Mutating a minibinder against a bacterial DUF5085 protein

The target is a bacterial DUF5085 domain-containing protein, or possibly one domain of it: MKIQYKALSLLNLISITQIVKKEDWLLPAIALRNQVVHNGIYAVGPVLFKYQPLENEPEYGEYTYSVPVNERVKLGENSAYEYVDGLIIEEALSVRFNDEDGGIEEAYNLIHEFAEQHHIKLDNGFYHVCLDVYGDMWLDIYAPIIEVGETIK

The starting design is a 72-residue minibinder: GDRILQKEFRTDKGRFLLIVMIDVRRGRATAYLVQLQKDISKPPKLLGKVSGPADKFTDPRFLAEFSARVIQ

Predicted complex (target, then binder):
């Protein structure tokens, strides 16, 4: 896994935030995308999710799943989903992850170690863009940068 | 890495999505059966979930029996 500096810019998102068992993390992402398509809404990019750990529930996490669509969508008053105008991350530490390289926690630790070594402050939570590469799941992980310290040598 | 198989299908009871997630490292898999909703305001409905040794999930009869049981 190799850390890179990247930006992420997405508009017109259909999103839902859920407390989900970590082992089931992918189910709501796939279900959301298929539900959007089933309702005749044009998805313009891959599904993504933000993950935040819960302090007292190690088997669960807070997940915000999103699908970028081609235009604003009006949702009903009792909608489980939200429409979000955009997600703009101007600069992030990013890695491309595949589960064959170990657990996702190793990717998070690598990002944190790199940030500490380079005096970079990160925002809370990680964003993951879900890529289907010939039937294999890959994740582009983004950790938004808040502040960059001076390089000292 | 993790492999994901998806099959969307329709019956007289609605439209469904079968999702199989295979954890190659642990030799385990999980299948989910979801009913898609016509109303975008409603999340898809999880009808059933089964986990077990990955070998079992390569058998199309196992997946068909799981789906049939859960949909009925």
């Amino acid at each position: 896994m190799k850390i890179q500096y990247k930006a992420l810019s997405l508009l017109n998102l259909i999103s839902i935030t859920q407390i989900v068992k970590k082992e089931d993390w992918l189910l709501p992402a796939i279900a959301l995308r298929n539900q959007v398509v089933h309702n005749g809404i044009y998805a313009v990019g891959p599904v993504l999710f933000k993950y935040q750990p819960l302090e007292n529930e190690p088997e669960y996490g807070e997940y915000t799943y999103s699908v970028p669509v081609n235009e604003r969508v009006k949702l009903g008053e009792n909608s489980a989903y939200e429409y979000v105008d955009g997600l703009i991350i101007e600069e992030a530490l990013s890695v491309r992850f595949n589960d064959e390289d170990g657990g996702i926690e190793e990717a998070y630790n690598l990002i944190h170690e790199f940030a500490e070594q380079h005096h970079i402050k990160l925002d809370n939570g990680f964003y993951h863009v879900c890529l289907d590469v010939y039937g294999d799941m890959w994740l582009d992980i983004y950790a938004p940068i808040i502040e960059v310290g001076e390089t000292i040598k | 890495g993790d492999r994901i198989l998806q099959k969307e299908f329709r019956t007289d009871k609605g439209r469904f999505l079968l999702i199989v997630m295979i954890d190659v490292r642990r030799g385990r898999a999980t299948a989910y059966l979801v009913q898609l909703q016509k109303d975008i305001s409603k999340p898809p409905k999880l009808l059933g979930k089964v986990s077990g040794p990955a070998d079992k999930f390569t058998d199309p009869r196992f997946l068909a029996e799981f789906s049939a049981r859960v949909i009925q």

The site centers on a helical stretch of the target, which runs from hydrophobic L26, L27 and I30 to polar N34, Q35, H38 and N39. Acidic target residues lie around it, including E23, D24, D99, E100 and D136. The binder covers this stretch with four strands, while a long loop reaches toward target L75, S79 and A80.

All structures and binding outcomes here are computed from modelled interfaces, not measured. Each round mutates the running best, initially the starting design.

Round 1. R3S replaces a first-strand arginine that only grazes target G135 and D136. The variant is predicted to bind about the same. Serine finds no lasting contact, but there seems little to lose in this pose. R3 stays.

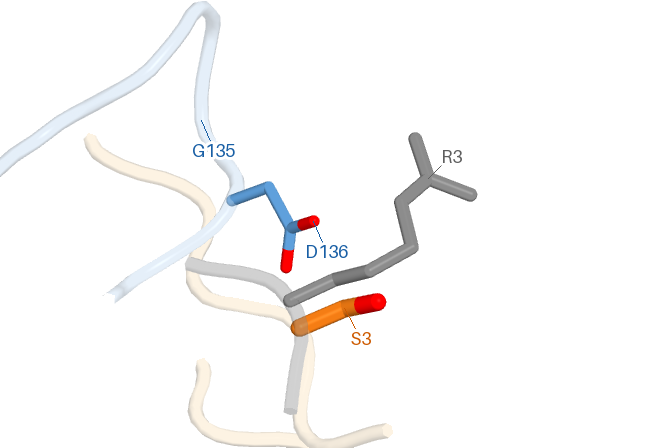
R3S near target G135 and D136, with the old side chain gray, the new one orange and target residues blue. These views use one predicted model apiece and draw its polar contacts as dashes; the text counts only contacts that most of the models share.

Round 2. G1R adds a side chain to the binder's first residue, whose backbone hydrogen-bonds to target E100. If tested, it should come out level with the running best. Arginine forms a salt bridge with E100, and binder M21 picks up target L27. A charge pair at a floppy chain end may be worth little, and G1 stays.

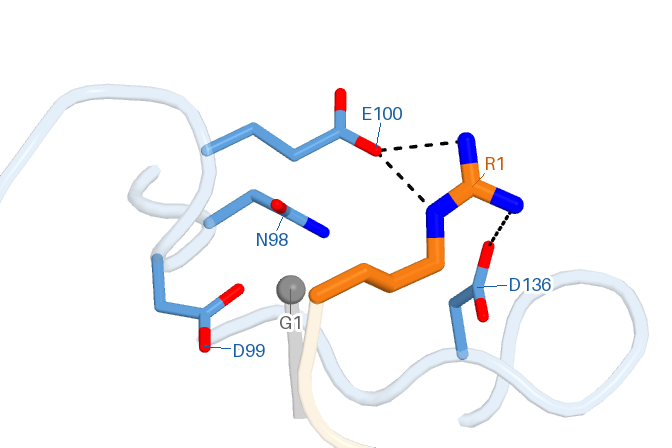
G1R with target N98, D99, E100 and D136.

Round 3. D39H changes a long-loop residue whose backbone hydrogen-bonds to target Q35. The mutation leaves predicted binding essentially unchanged and is set aside. Histidine keeps that bond, which probably explains why the swap matters so little.

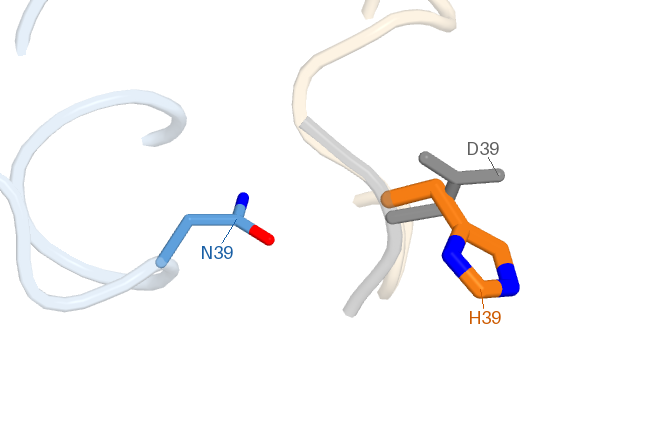
D39H beside target N39.

Round 4. Q6F puts an aromatic ring in place of a first-strand glutamine that hydrogen-bonds to target N34. The computed outcome is no real change in binding. The bond disappears, while binder F6 and L17 settle against target I30, plausibly an even trade. Q6 stays.

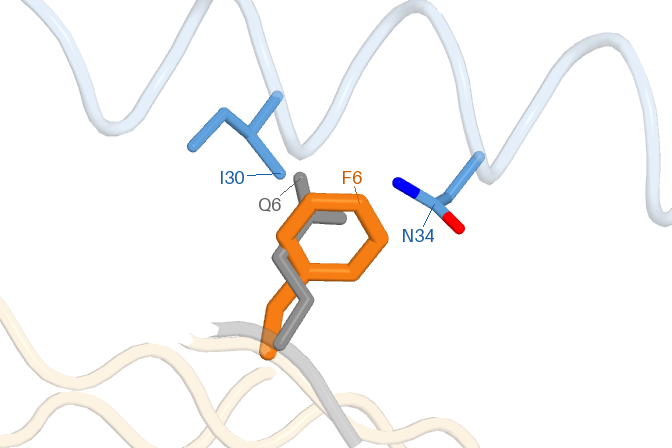
Q6F with target I30 and N34.

Round 5. Q6F returns alongside M21F and I40A. Binder Q6 bonds to target N34, and second-strand M21 rests on target L26. In the long loop, I40 nestles among target Q35, V36, N39, I41 and L75. This variant is predicted to bind far worse and is dropped. It has no reliable modelled pose, so contacts cannot explain the loss. Shrinking the well-surrounded I40 is a reasonable suspect, but its effect is not isolated.

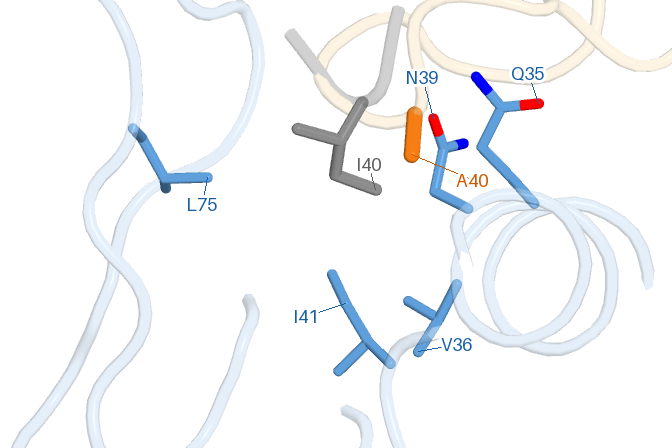
I40A, with the variant laid onto the earlier design's pose, among target Q35, V36, N39, I41 and L75.

Round 6. S41D alters a loop serine that leans on target S79 and pairs backbone to backbone with target A80. In a test, it is expected to come out ahead of the running best. Aspartate keeps those contacts and adds hydrogen bonds to S79 and the backbone of target G76. Its longer reach likely fastens the loops together, and S41D is carried forward.

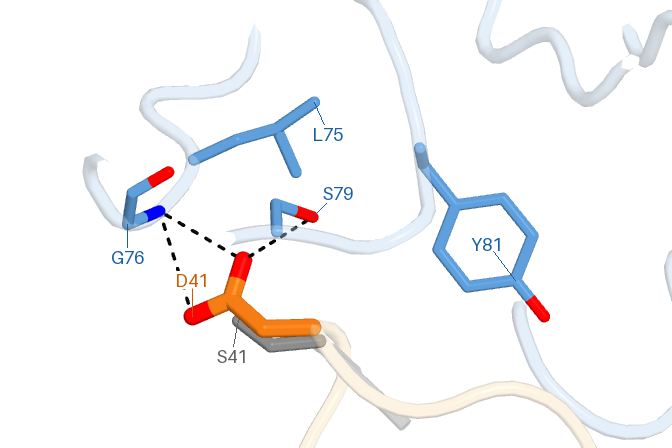
S41D with target L75, G76, S79 and Y81.

Round 7. D41N removes the charge from the aspartate now bonded to target G76, S79 and A80. This leaves modelled binding about where it was. Asparagine makes the same contacts, suggesting that hydrogen bonding matters here more than charge. The running best keeps D41.

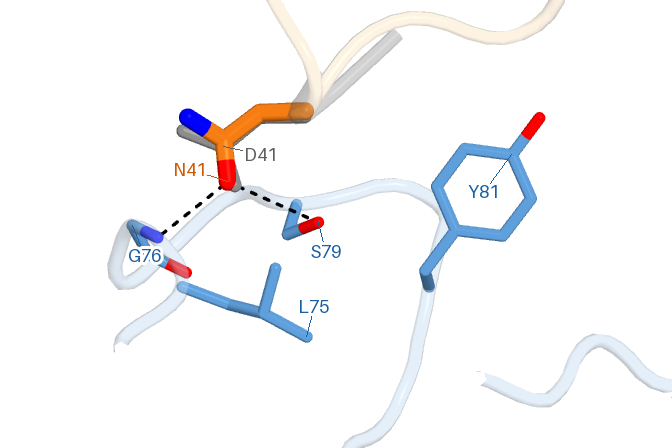
D41N with target L75, G76, S79 and Y81.

Round 8. R3V, E8P and D41T arrive together. In the running best, R3 forms a salt bridge with target D136, first-strand E8 brushes target N34 and H38, and D41 holds target G76 and S79. The predicted outcome is a loss of binding, so none is kept. V3 touches target I30 but gives up the bridge, P8 has no stable partner, and T41 lacks the bonds to G76 and S79. Binder I4 also loses its packing against target L26, I30 and M137. Proline may distort the strand, though any of these mutations could contribute.

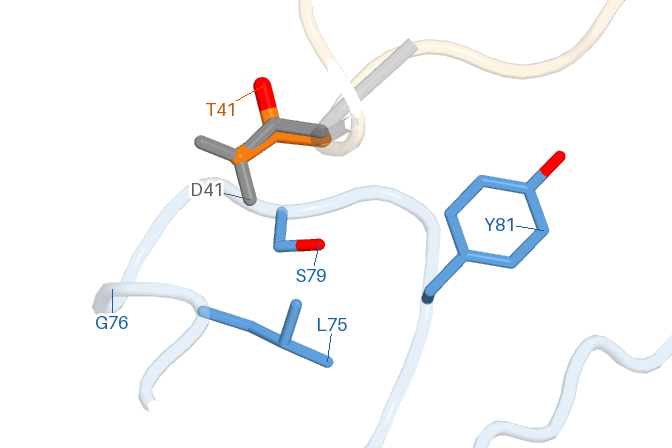
D41T with target L75, G76, S79 and Y81.

Round 9. K42F replaces a loop lysine that meets target Q35 through a backbone hydrogen bond. The prediction is that it binds about the same. The bond survives and the ring finds no partner, so this side chain probably contributes little. K42 stays.

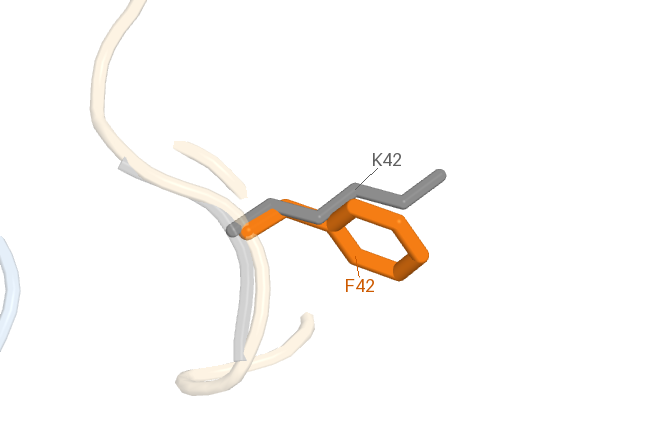
K42F, with no target residue close enough to be drawn.

Round 10. R3Y, Q37L and I40Y are combined. Binder R3 pairs with target D136, loop residue Q37 contacts target Q35 and N39, and I40 sits against target V36, N39, I41 and L75. If tested, the variant is expected to fall behind the running best, and it is dropped. Y3 loses the salt bridge, L37 keeps only its backbone bonds, and Y40 gives up V36 and the backbone bond to N39. Nearby, binder D39, D41 and P43 also lose contacts, although P43 gains target I16. The bulky Y40 may displace the loop, but the blame cannot be separated.

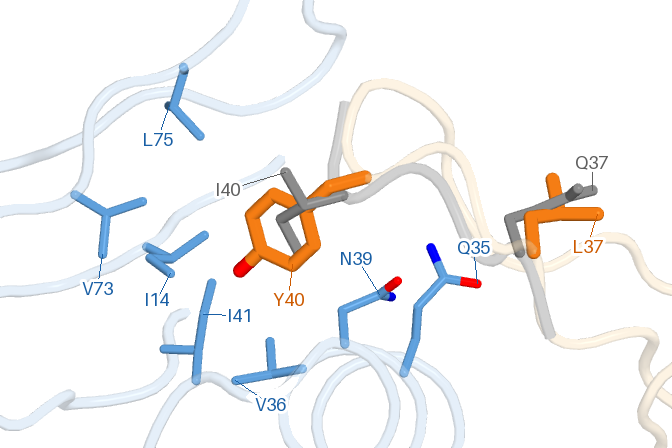
I40Y and Q37L with target I14, Q35, V36, N39, I41, V73 and L75.

Round 11. G1N revisits the terminal glycine and its backbone bond to target E100. It leaves predicted binding effectively unchanged. Asparagine merely skims target D136, and binder I4 slips off target I30. The E100 contact appears dispensable, and G1 stays.

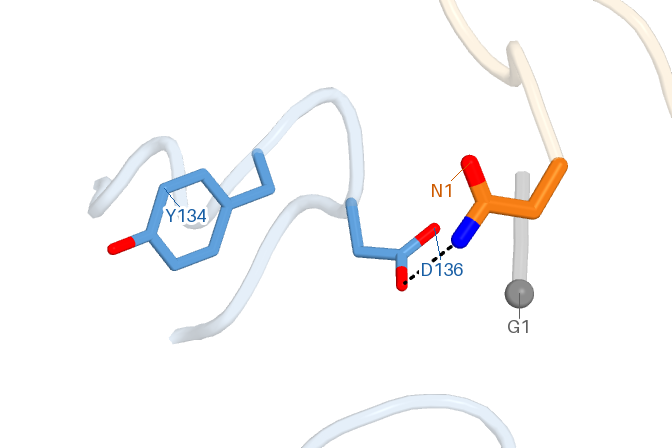
G1N near target Y134 and D136, with the old binder laid onto the new pose.

Round 12. L36E puts a charge where a loop leucine lies against target N34 and H38. The modelled outcome is no real change in binding. Binder E36 and E8 both hydrogen-bond to H38, but D39 and I40 lose their backbone bonds, and I40 leaves target L75. Gains and losses may cancel, and L36 stays.

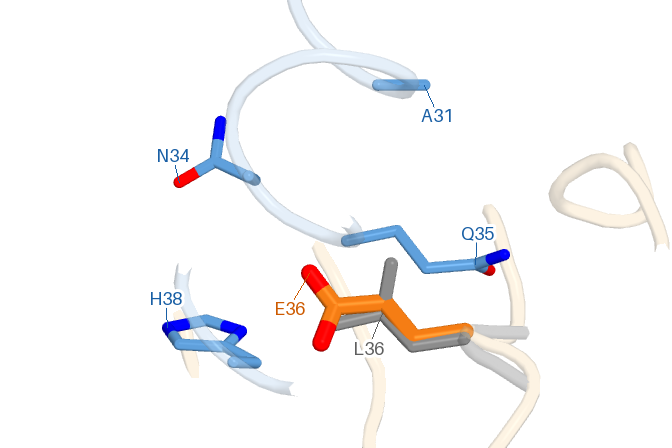
L36E with target A31, N34, Q35 and H38.

Round 13. Q6L replaces the glutamine that, in the running best, touches target I30 and bonds to target N34. This variant is computed to bind about the same and is not kept. Leucine holds only the I30 contact. As with phenylalanine, the hydrogen bond seems optional.

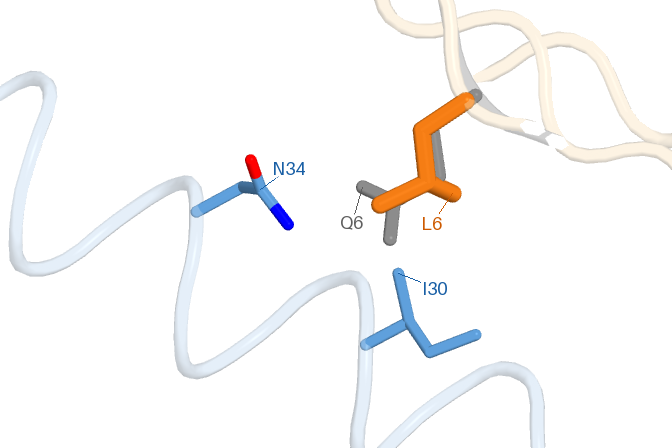
Q6L with target I30 and N34.

Round 14. M21F, I40V and K49E span the interface. Binder M21 touches target L26, I40 fills its niche beside target V36, and fourth-strand K49 forms salt bridges with target E23 and D24. A test is predicted to put this variant behind the running best, so it is dropped. F21 spreads across target L26, L27 and I30, but V40 loses V36 and its backbone bond to target N39, and E49 has no steady partner. Reversing the charge and shortening the isoleucine are both plausible causes.

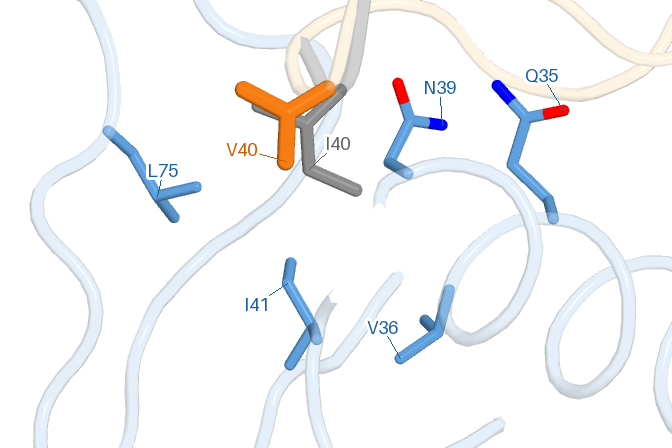
I40V among target Q35, V36, N39, I41 and L75.

Round 15. D2L and L17R come with D41N. First-strand D2 sits near the like-charged target D99 and shares a backbone bond with target M137. Second-strand L17 rests on target N34, and D41 bonds to target G76 and S79. The combination greatly strengthens predicted binding and becomes the running best. L2 adds packing against M137, R17 adds a hydrogen bond to N34, and N41 preserves the loop contacts. Binder R25 now bonds to the backbone of D99, and binder R26 forms a salt bridge with its side chain. Relieving charge repulsion may allow this approach. D41N alone made little difference, which points to D2L, L17R or both.

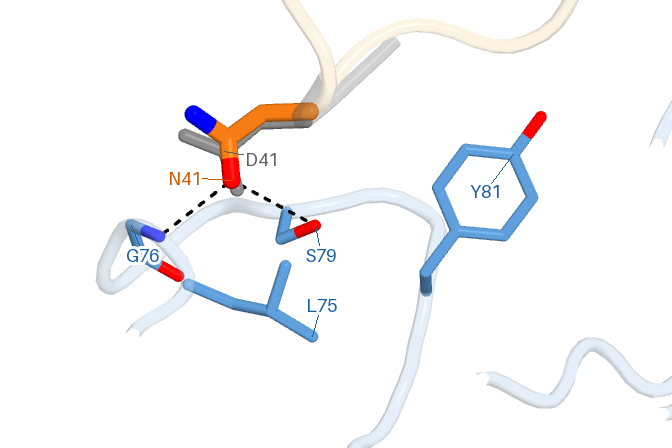
D41N beside target L75, G76, S79 and Y81.

Round 16. R15S shortens a second-strand arginine that lies against target H38. The predicted outcome is a gain in binding, and the mutation is carried forward. Serine hardly reaches H38, and binder R25 loses its bond to target D99, so the contacts do not explain the improvement.

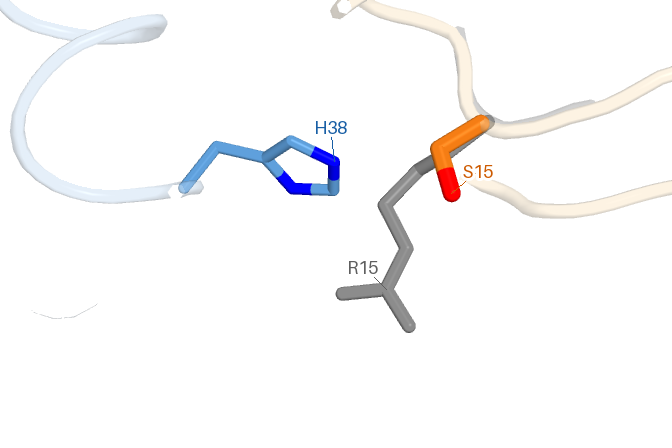
R15S beside target H38.

The best design overall carries D2L, R15S, L17R and S41N. It has a confidently modelled interface and is predicted to bind far better than the start.

Its sequence is: GLRILQKEFRTDKGSFRLIVMIDVRRGRATAYLVQLQKDINKPPKLLGKVSGPADKFTDPRFLAEFSARVIQ

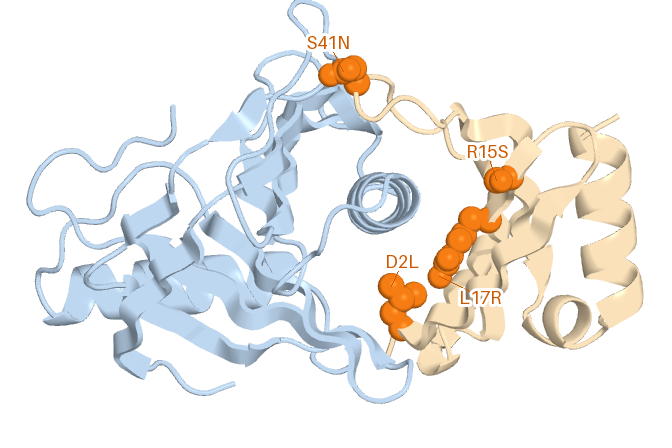
The final complex, with the target pale blue, the binder pale orange and side chains that differ from the start as orange spheres.

So what does this target want? The predictions favor a hydrophobic strand face, with binder I4, I19, M21 and L46 covering target L26, L27 and I30. In the long loop, they favor isoleucine at position 40 and aspartate or asparagine at 41, where either can hydrogen-bond to target G76 and S79. Every variant that replaces I40 fares worse, though each carries other mutations too.

Around the acidic rim, the favored design pairs binder R3, R26 and K49 with target D136, D99 and E23/D24, respectively. Leucine at binder position 2 and arginine at 17 are favored together, as is a small serine at 15. Positions 1, 6, 36, 39 and 42 tolerate the swaps tried singly, as does position 3 in the starting design. The combined mutations suggest avoiding acidic side chains at 2 and 49, proline in the first strand, and a smaller or much bulkier residue at 40.